# Designing a minibinder against an invasion associated locus B protein

The target was an invasion associated locus B family protein from *Histidinibacterium lentulum*.

Target sequence: MSCCVFRARQNMSRALGWVSAVAVAGLAAGPSSASVERFQDWEVACVDGGGCVAATTAVAEDRTWLGTVRVREMDDAGGPVMQILAPAGIHLASGLFVELPGRSVKQATFIRCDAGVCEAQLSLTDAEFQTWRRGLDAEIRYRPHVDVSPIVFEVSLLGITAAMRRARELSE

Starting binder, 74 residues: MEEIIKEAMKKLENSKNADEALEEIKKLDLSDDQYLQLFTVIGIIITSGVLDNDKSQKKKYAEVFIAVRKRLAQ

Computed backbone of the complex, before any changes:
């Protein structure tokens, strides 16, 4: 006994489908590989497949690049890791040093130089990080050449806490 | 500002080489502050390891990084 069902199906299915055809295609952002947000002097940048980090770049008055600092949290019981990107060609053996608020000086360990960048790394305890992030700036120094005075510069810490929180949120 | 940096990153990703990427990025008329932001983002990418399996992309990104560094100082 399909005559009533058959006719109702024919009539109903023809009229209704088109009103719902306004599917919003605007959800498809292009194949963007990065997103960027600013928190005072810090940036949060995300890379597809690479996660999100909080970072800030220091330049000289003439806008020569001095260094970039980024911070990420460890997966295990360790505290935050501070990473410093410096121009390739600096004198690695003289070291790269960070003066934390409260006058504590720590040496960062150079990990790799590639693509015009040397990366140094410094692990902070939670206590060191809490003292550090409450400061206004941090001082960094390295030698561009063994016989040249160190380049000494400050990076702003304004916005670091908000930037790190946002980077964590976006990585979840 | 975030949107224009995303657009610059799309130009970088989609261009066949660094020279083409730089020409496309120039058309965006980025401010000095926006070039600094772009520089920071490219630096994050080239040190993240995400490009380690794509030599041509890694070379392109590194060359643009160096060129943007020079632009900062102008």
């Amino acid at each position: 006994m399909s005559c009533c069902v058959f006719r109702a199906r024919q009539n109903m299915s023809r009229a209704l489908g088109w009103v719902s055809a306004v599917a919003v295609a605007g959800l498809a952002a292009g194949p963007s590989s990065a997103s960027v947000e600013r928190f005072q002097d810090w940036e949060v940048a995300c890379v597809d497949g690479g996660g999100c980090v909080a970072a800030t770049t220091a330049v000289a008055e003439d806008r020569t690049w001095l260094g970039t600092v980024r911070v990420r949290e460890m997966d295990d019981a360790g505290g935050p890791v501070m990473q410093i990107l410096a121009p390739a060609g600096i004198h690695l053996a003289s070291g790269l040093f960070v003066e934390l608020p409260g006058r504590s000086v720590k040496q960062a360990t150079f990990i790799r130089c590639d693509a015009g960048v040397c990366e140094a790394q410094l692990s902070l305890t939670d206590a060191e990080f809490q003292t550090w992030r409450r400061g206004l700036d941090a001082e960094i120094r390295y030698r561009p050449h063994v016989d040249v005075s160190p380049i000494v510069f400050e990076v702003s810490l304004l916005g670091i806490t908000a930037a790190m929180r946002r980077a964590r949120e976006l990585s979840e | 500002m975030e949107e224009i940096i995303k657009e610059a990153m799309k130009k970088l990703e989609n261009s066949k080489n660094a020279d083409e990427a730089l020409e496309e990025i120039k058309k965006l008329d980025l401010s000095d502050d926006q070039y600094l932001q772009l520089f920071t983002v490219i630096g994050i990418i080239i040190t993240s390891g995400v490009l380690d399996n794509d030599k041509s992309q890694k070379k392109k990104y590194a060359e643009v990084f160096i060129a943007v560094r020079k632009r900062l100082a102008q």

All structures and binding effects described here were computed, and none was measured.

## The target strand around Val36

The first variant carried Val41Leu in binder helix 3 and was predicted to hold the target better than the starting design. Valine had packed on target Val36 and Ala45, whereas leucine reached Ala34 in the loop preceding the Val36 strand. The longer side chain probably suited this shallow nonpolar patch, although binder Glu13 also gained a hydrogen bond to the backbone of target Ser32. This variant became the incumbent, the design on which further edits were made.

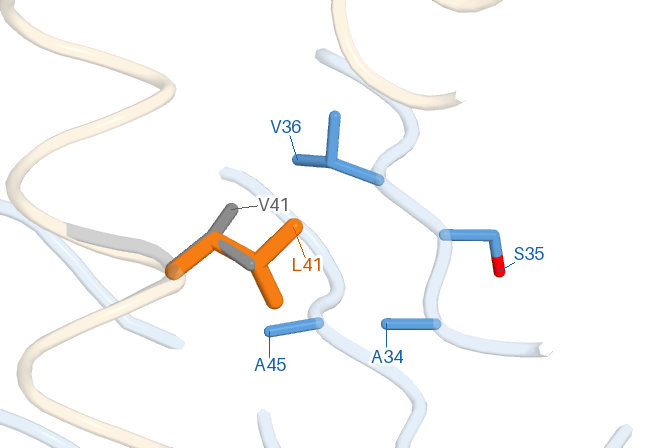
Val41Leu near target Ala34, Ser35, Val36 and Ala45, with the old side chain gray, the new one orange and target residues blue. Here and below, any dashes link polar atoms that lie close in one sampled model; the description keeps to bonds found in a majority of the models.

Glu13Gln, in helix 1, was unfavorable for predicted binding and was dropped. The glutamate had rested on target Ser32 and hydrogen bonded to its backbone, but glutamine found no lasting partner. The two are nearly the same size, so the charge may have mattered, a carboxylate being the stronger hydrogen bond acceptor.

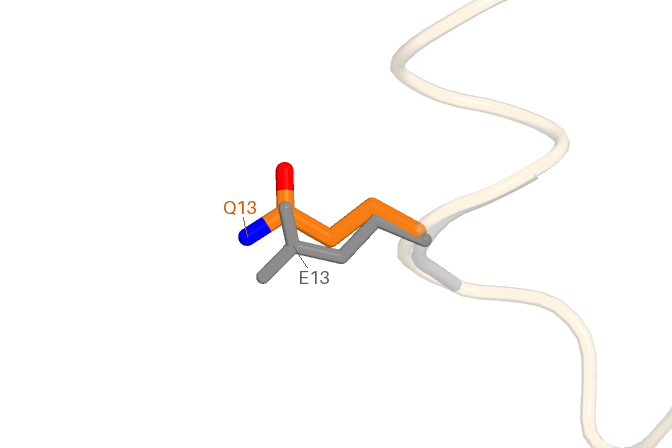
Glu13Gln, with the old binder superimposed on the new pose and no target residue near enough to draw.

With Glu2Leu, at the start of helix 1, the modelled complex was far less stable, and the incumbent stood. Glutamate had packed against target Val36, which leucine only grazed. Binder Ile5 also left Val36, and binder Gln37 and Thr40 lost their packing on target Arg38 and Glu43. An acidic residue suits the amino end of a helix, and removing it may have unsettled this whole edge of the interface.

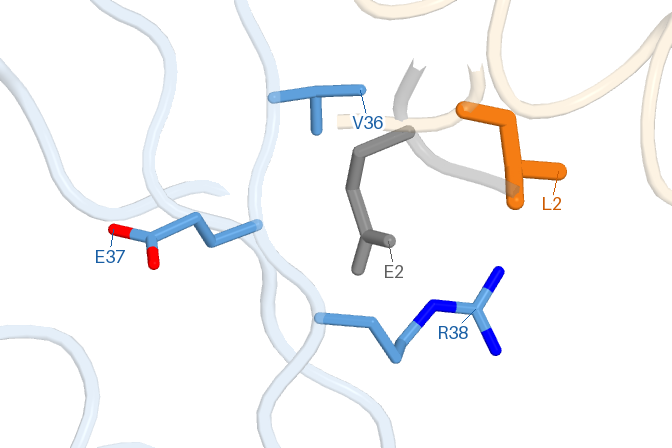
Glu2Leu beside target Val36, Glu37 and Arg38.

## Helix 3 across the target sheet

Gln37Ser and Ser48Asp, made together, were predicted to improve the binder's hold. Where Gln37 had leaned on target Arg38, the short serine hydrogen bonded to target Arg38 and Glu43. Ser48 had lacked a consistent partner, while aspartate formed a salt bridge with target Arg72. Elsewhere, the backbone hydrogen bond between binder Ile44 and target Arg70 returned, and binder Asp33 lost its salt bridge to Arg38. Both edits offered sensible polar pairings, but their contributions could not be separated. Both entered the incumbent.

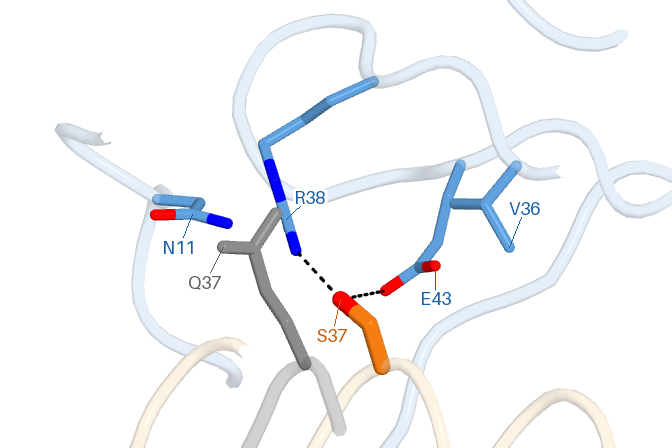
Gln37Ser with target Asn11, Val36, Arg38 and Glu43.

Ile46Phe was strongly unfavorable for computed binding and was discarded. Isoleucine had only brushed target Arg112, Ala115 and Val117, and the ring packed properly on the latter two. However, binder Ala62 lost Ala115, Arg69 lost target Pro87, and Met9 lost target Ala34. I suspect the bulky ring wedged neighboring parts of the binder away, costing more than it gained locally.

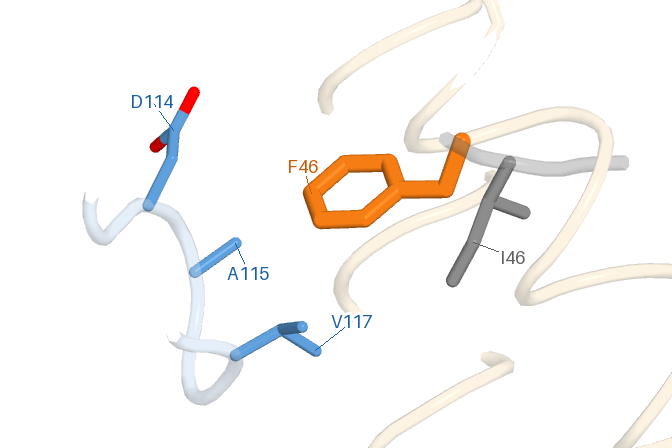
Ile46Phe near target Asp114, Ala115 and Val117.

## Around target Ala115 and Arg70

When the binder acquired both Glu13Asp and Ala62Phe, the predicted complex was about as stable as before, and neither was kept. Glu13 by now only skimmed target Pro31, and aspartate was similarly marginal against Pro31 and Ser32. In helix 4, phenylalanine extended alanine's contact with target Ala115 to Asp114 and Val117. Meanwhile, binder Lys58 lost its salt bridge to Asp114, and binder Arg69 left target Pro87. Gains and losses may have cancelled.

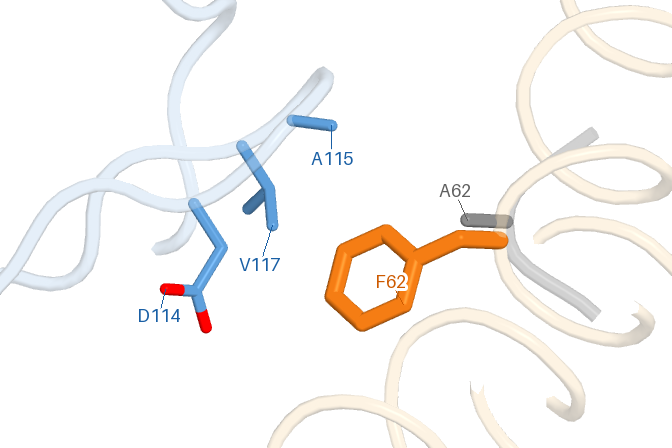
Ala62Phe against target Asp114, Ala115 and Val117.

According to the prediction, Thr47Ala left the binder no better or worse at holding the target. The helix 3 threonine had hydrogen bonded to target Arg70 and packed on Leu85 and Val117; alanine retained only Leu85. The backbone bond from binder Ile44 to Arg70 also disappeared. Binder Asp48 picked up a salt bridge with Arg70, though, and binder Ile46 settled on Val117, so the neighbors seem to have compensated. Thr47 stayed.

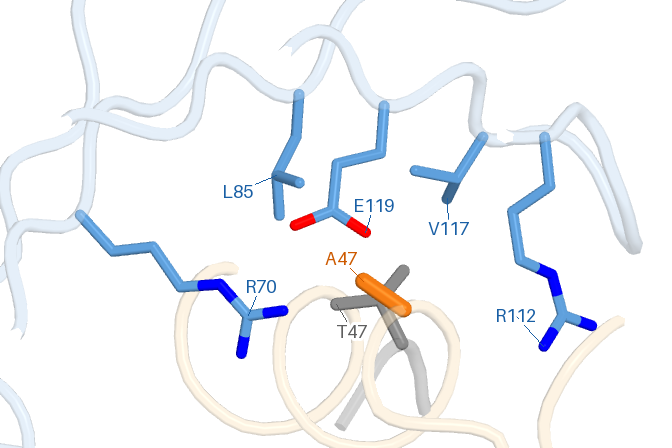
Thr47Ala among target Arg70, Leu85, Arg112, Val117 and Glu119.

Ile44Gln, in the middle of the helix 3 binding face, was highly unfavorable in the model and was rejected. Isoleucine had packed on target Val53 and made its backbone hydrogen bond to Arg70. Glutamine lost that bond but still touched Val53, and both packed on target Ala45 and hydrogen bonded to its backbone. The likely trouble was burying an amide on a hydrophobic patch, where the new bond could not repay the cost of shedding water.

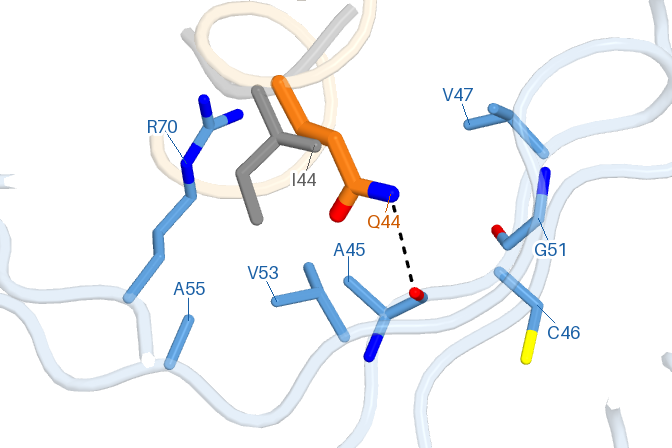
Ile44Gln with target Ala45, Cys46, Val47, Gly51, Val53, Ala55 and Arg70.

## The flanks of helix 3

With Gln34Glu, near the beginning of helix 3, the complex was expected to be about as stable as the incumbent's. Neither side chain engaged the target consistently, so the added charge presumably had little to act on. The edit was not retained.

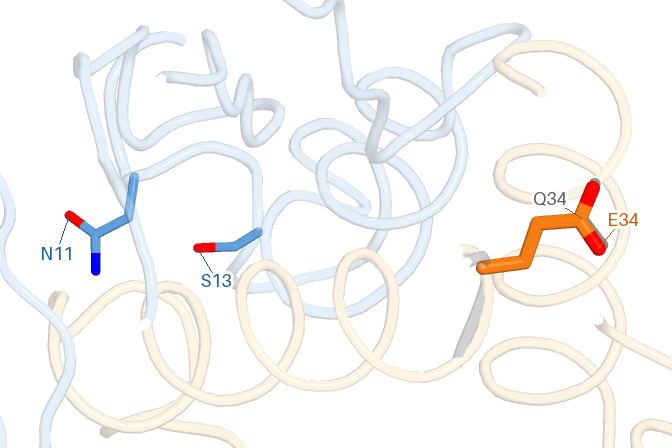
Gln34Glu near target Asn11 and Ser13.

Ile45Thr gave the binder a better predicted grip and joined the incumbent. Threonine packed on target Val47 just as isoleucine had, but the adjacent binder Ile44 gained packing on target Ala45 and Ala55. A smaller residue plausibly let the helix sit closer to the sheet. The gain came even though binder Ser37 lost its bond to target Arg38, binder Asp48 lost its salt bridge to target Arg72, and binder Glu13 approached the like charge of the target's own Asp48.

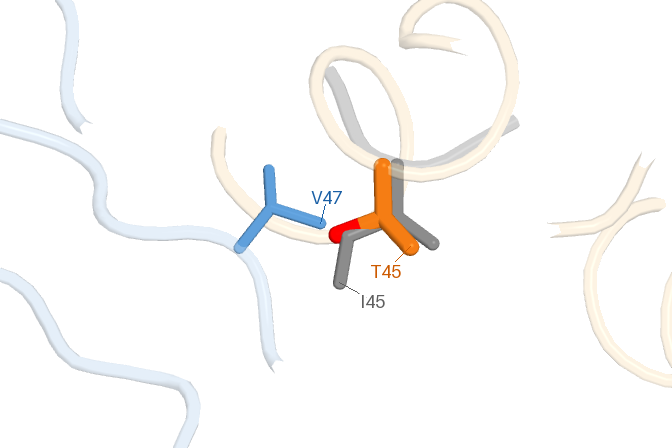
Ile45Thr beside target Val47.

## The target loops at Arg63 and Ser33

Ala73Glu, at the end of helix 4, was neutral for predicted binding and was left out. Alanine had hovered by target Asp62, Arg63 and Thr64. Glutamate packed on the latter two and hydrogen bonded to the backbone of target Trp65. Binder Asp32 gained a salt bridge to Arg63, but binder Arg71 also drew near that positive charge. Such peripheral polar contacts compete with water and may have yielded little overall.

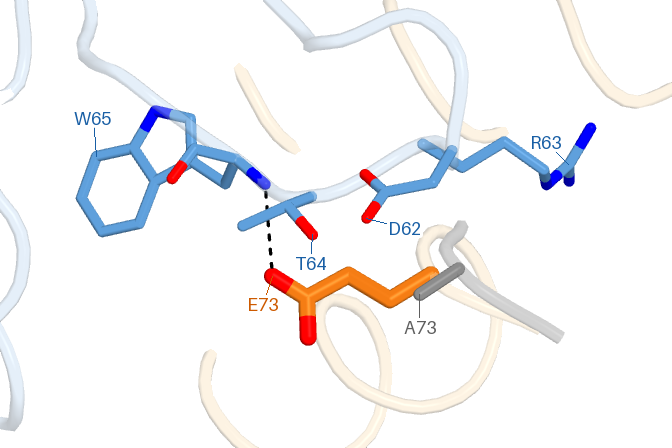
Ala73Glu alongside target Asp62, Arg63, Thr64 and Trp65.

After Lys6Gln in helix 1, the computed stability of the complex was essentially unchanged, and Lys6 remained. Lysine had packed on target Ser35, and glutamine packed on Ser33 instead. Either long polar side chain apparently served against these serines, with no evident need for the charge.

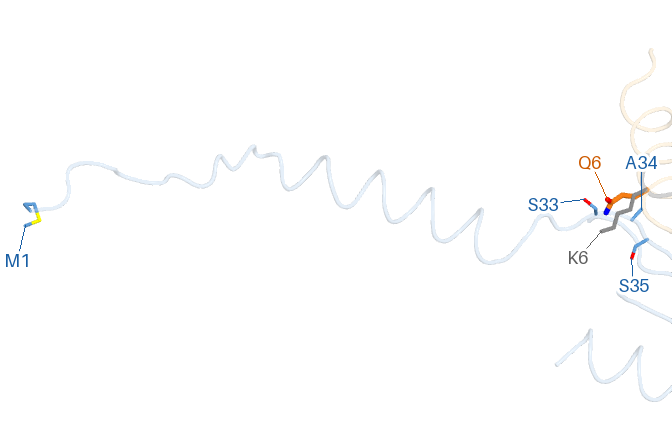
Lys6Gln near target Met1, Ser33, Ala34 and Ser35.

## The Val53 patch and Ala34

Ile44Gly made the binder much worse at holding the target in the prediction, and was discarded. Isoleucine had by then covered target Ala45, Val53, Ala55 and Arg70, whereas glycine scarcely reached Arg70. Binder Thr47 lost its hydrogen bonds to that arginine too, and scattered new contacts elsewhere did not make up the difference. Glycine can weaken a helix, but together with the glutamine result, this pointed to a need for hydrophobic bulk here.

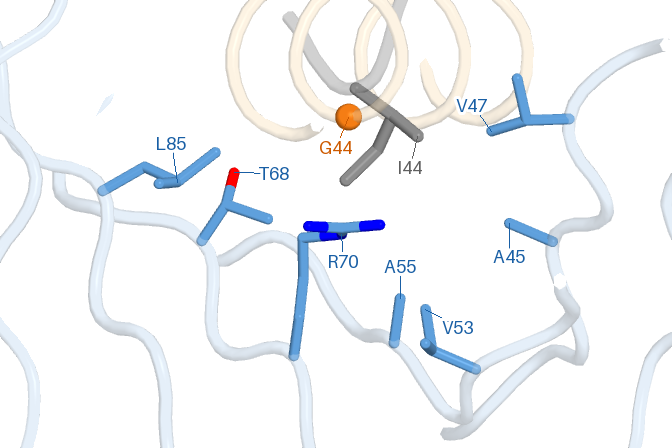
Ile44Gly over target Ala45, Val47, Val53, Ala55, Thr68, Arg70 and Leu85.

Met9Tyr, in helix 1, was unfavorable for modelled binding and was not adopted. Both side chains packed on target Ala34. With tyrosine, however, binder Glu2 and Ile5 came off target Val36, and binder Leu41 left target Ser35, although binder Ile44 gained target Val47. The rigid ring probably propped helix 1 away from a surface that flexible methionine could follow.

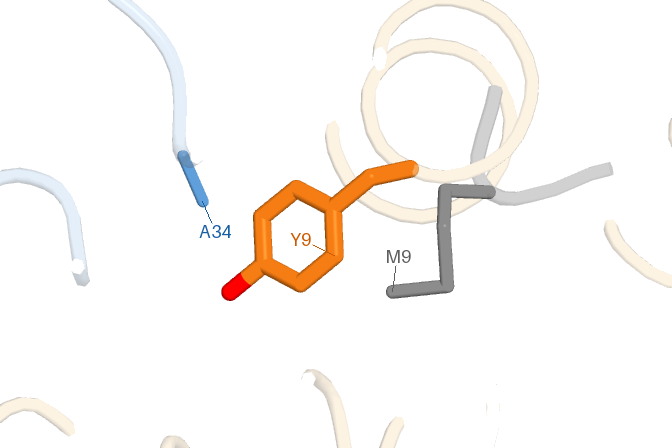
Met9Tyr against target Ala34.

## Contacts with Asp114, Val36 and Val47

Given Ala62Leu, the predicted complex was about as stable as before, so alanine stayed. Leucine packed on target Asp114 in place of Ala115, and binder Ile66 took up contact with Ala115 and Gly116. As in the variant containing Phe62, this loop seemed to accommodate extra bulk without rewarding it.

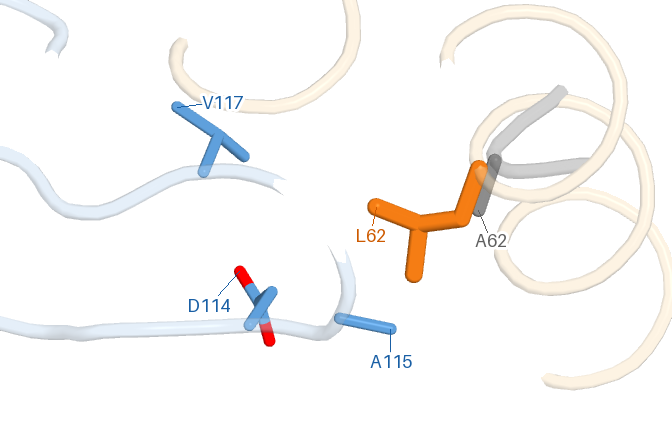
Ala62Leu near target Asp114, Ala115 and Val117.

Glu2Asp combined with Thr45Ser left the predicted hold about the same, and neither was carried forward. Glutamate had packed on target Val36 and Glu37, while aspartate made only glancing contact with Val36. Serine preserved threonine's packing on target Val47, and the backbone bond from binder Ile44 to target Arg70 was lost. Although the pairing obscured individual effects, the contrast with Glu2Leu suggested that charge or polarity at position 2 mattered more than packing.

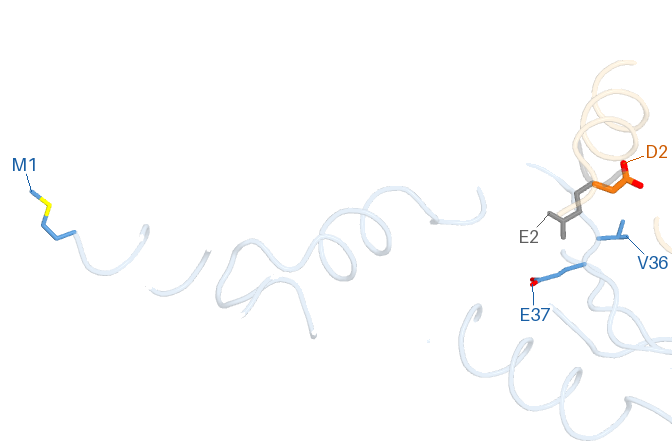
Glu2Asp beside target Met1, Val36 and Glu37.

## What the target asks of a binder

The best design combined Gln37Ser, Val41Leu, Ile45Thr and Ser48Asp. It was predicted to bind far better than the starting design, with a confidently modelled interface.

Final binder: MEEIIKEAMKKLENSKNADEALEEIKKLDLSDDQYLSLFTLIGITITDGVLDNDKSQKKKYAEVFIAVRKRLAQ

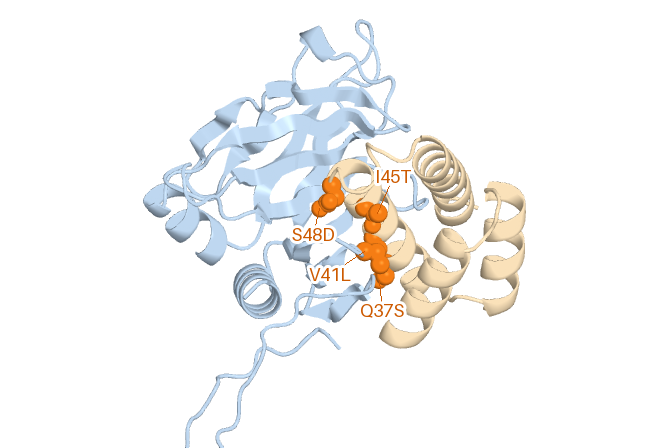
The final complex, with the target pale blue, the binder pale orange and side chains changed from the start shown as orange spheres.

The predictions favored helix 3 lying closely across the target sheet. Binder position 44 needed a substantial hydrophobic side chain over target Ala45, Val53 and Ala55, and neither glutamine nor glycine could replace isoleucine. Leucine was preferred to valine at 41, eventually spanning target Ala34 to Val36 as well as Ala45. Position 45, against target Val47, favored a small residue such as threonine. Ser37 and Asp48 were favored as a pair, although of their new polar bonds only that from Ser37 to target Glu43 survived.

Along helix 1, the models preferred an acidic residue at 2, methionine over tyrosine at 9, and glutamate over glutamine at 13, though the contact made by Glu13 did not persist. Binder Leu36, Phe39 and Thr40 on target Thr57, and binder Phe39, Phe65 and Arg69 on target Trp65, also carried the interface, but were never varied.

The predictions argued against aromatic rings at 9 and 46, leucine at 2, and a polar or absent side chain at 44. The edits tried at 6, 34, 47, 62 and 73 made little difference. Extra local contacts were a poor guide by themselves, and the models generally favored side chains that fitted while leaving the surrounding helices seated on the target.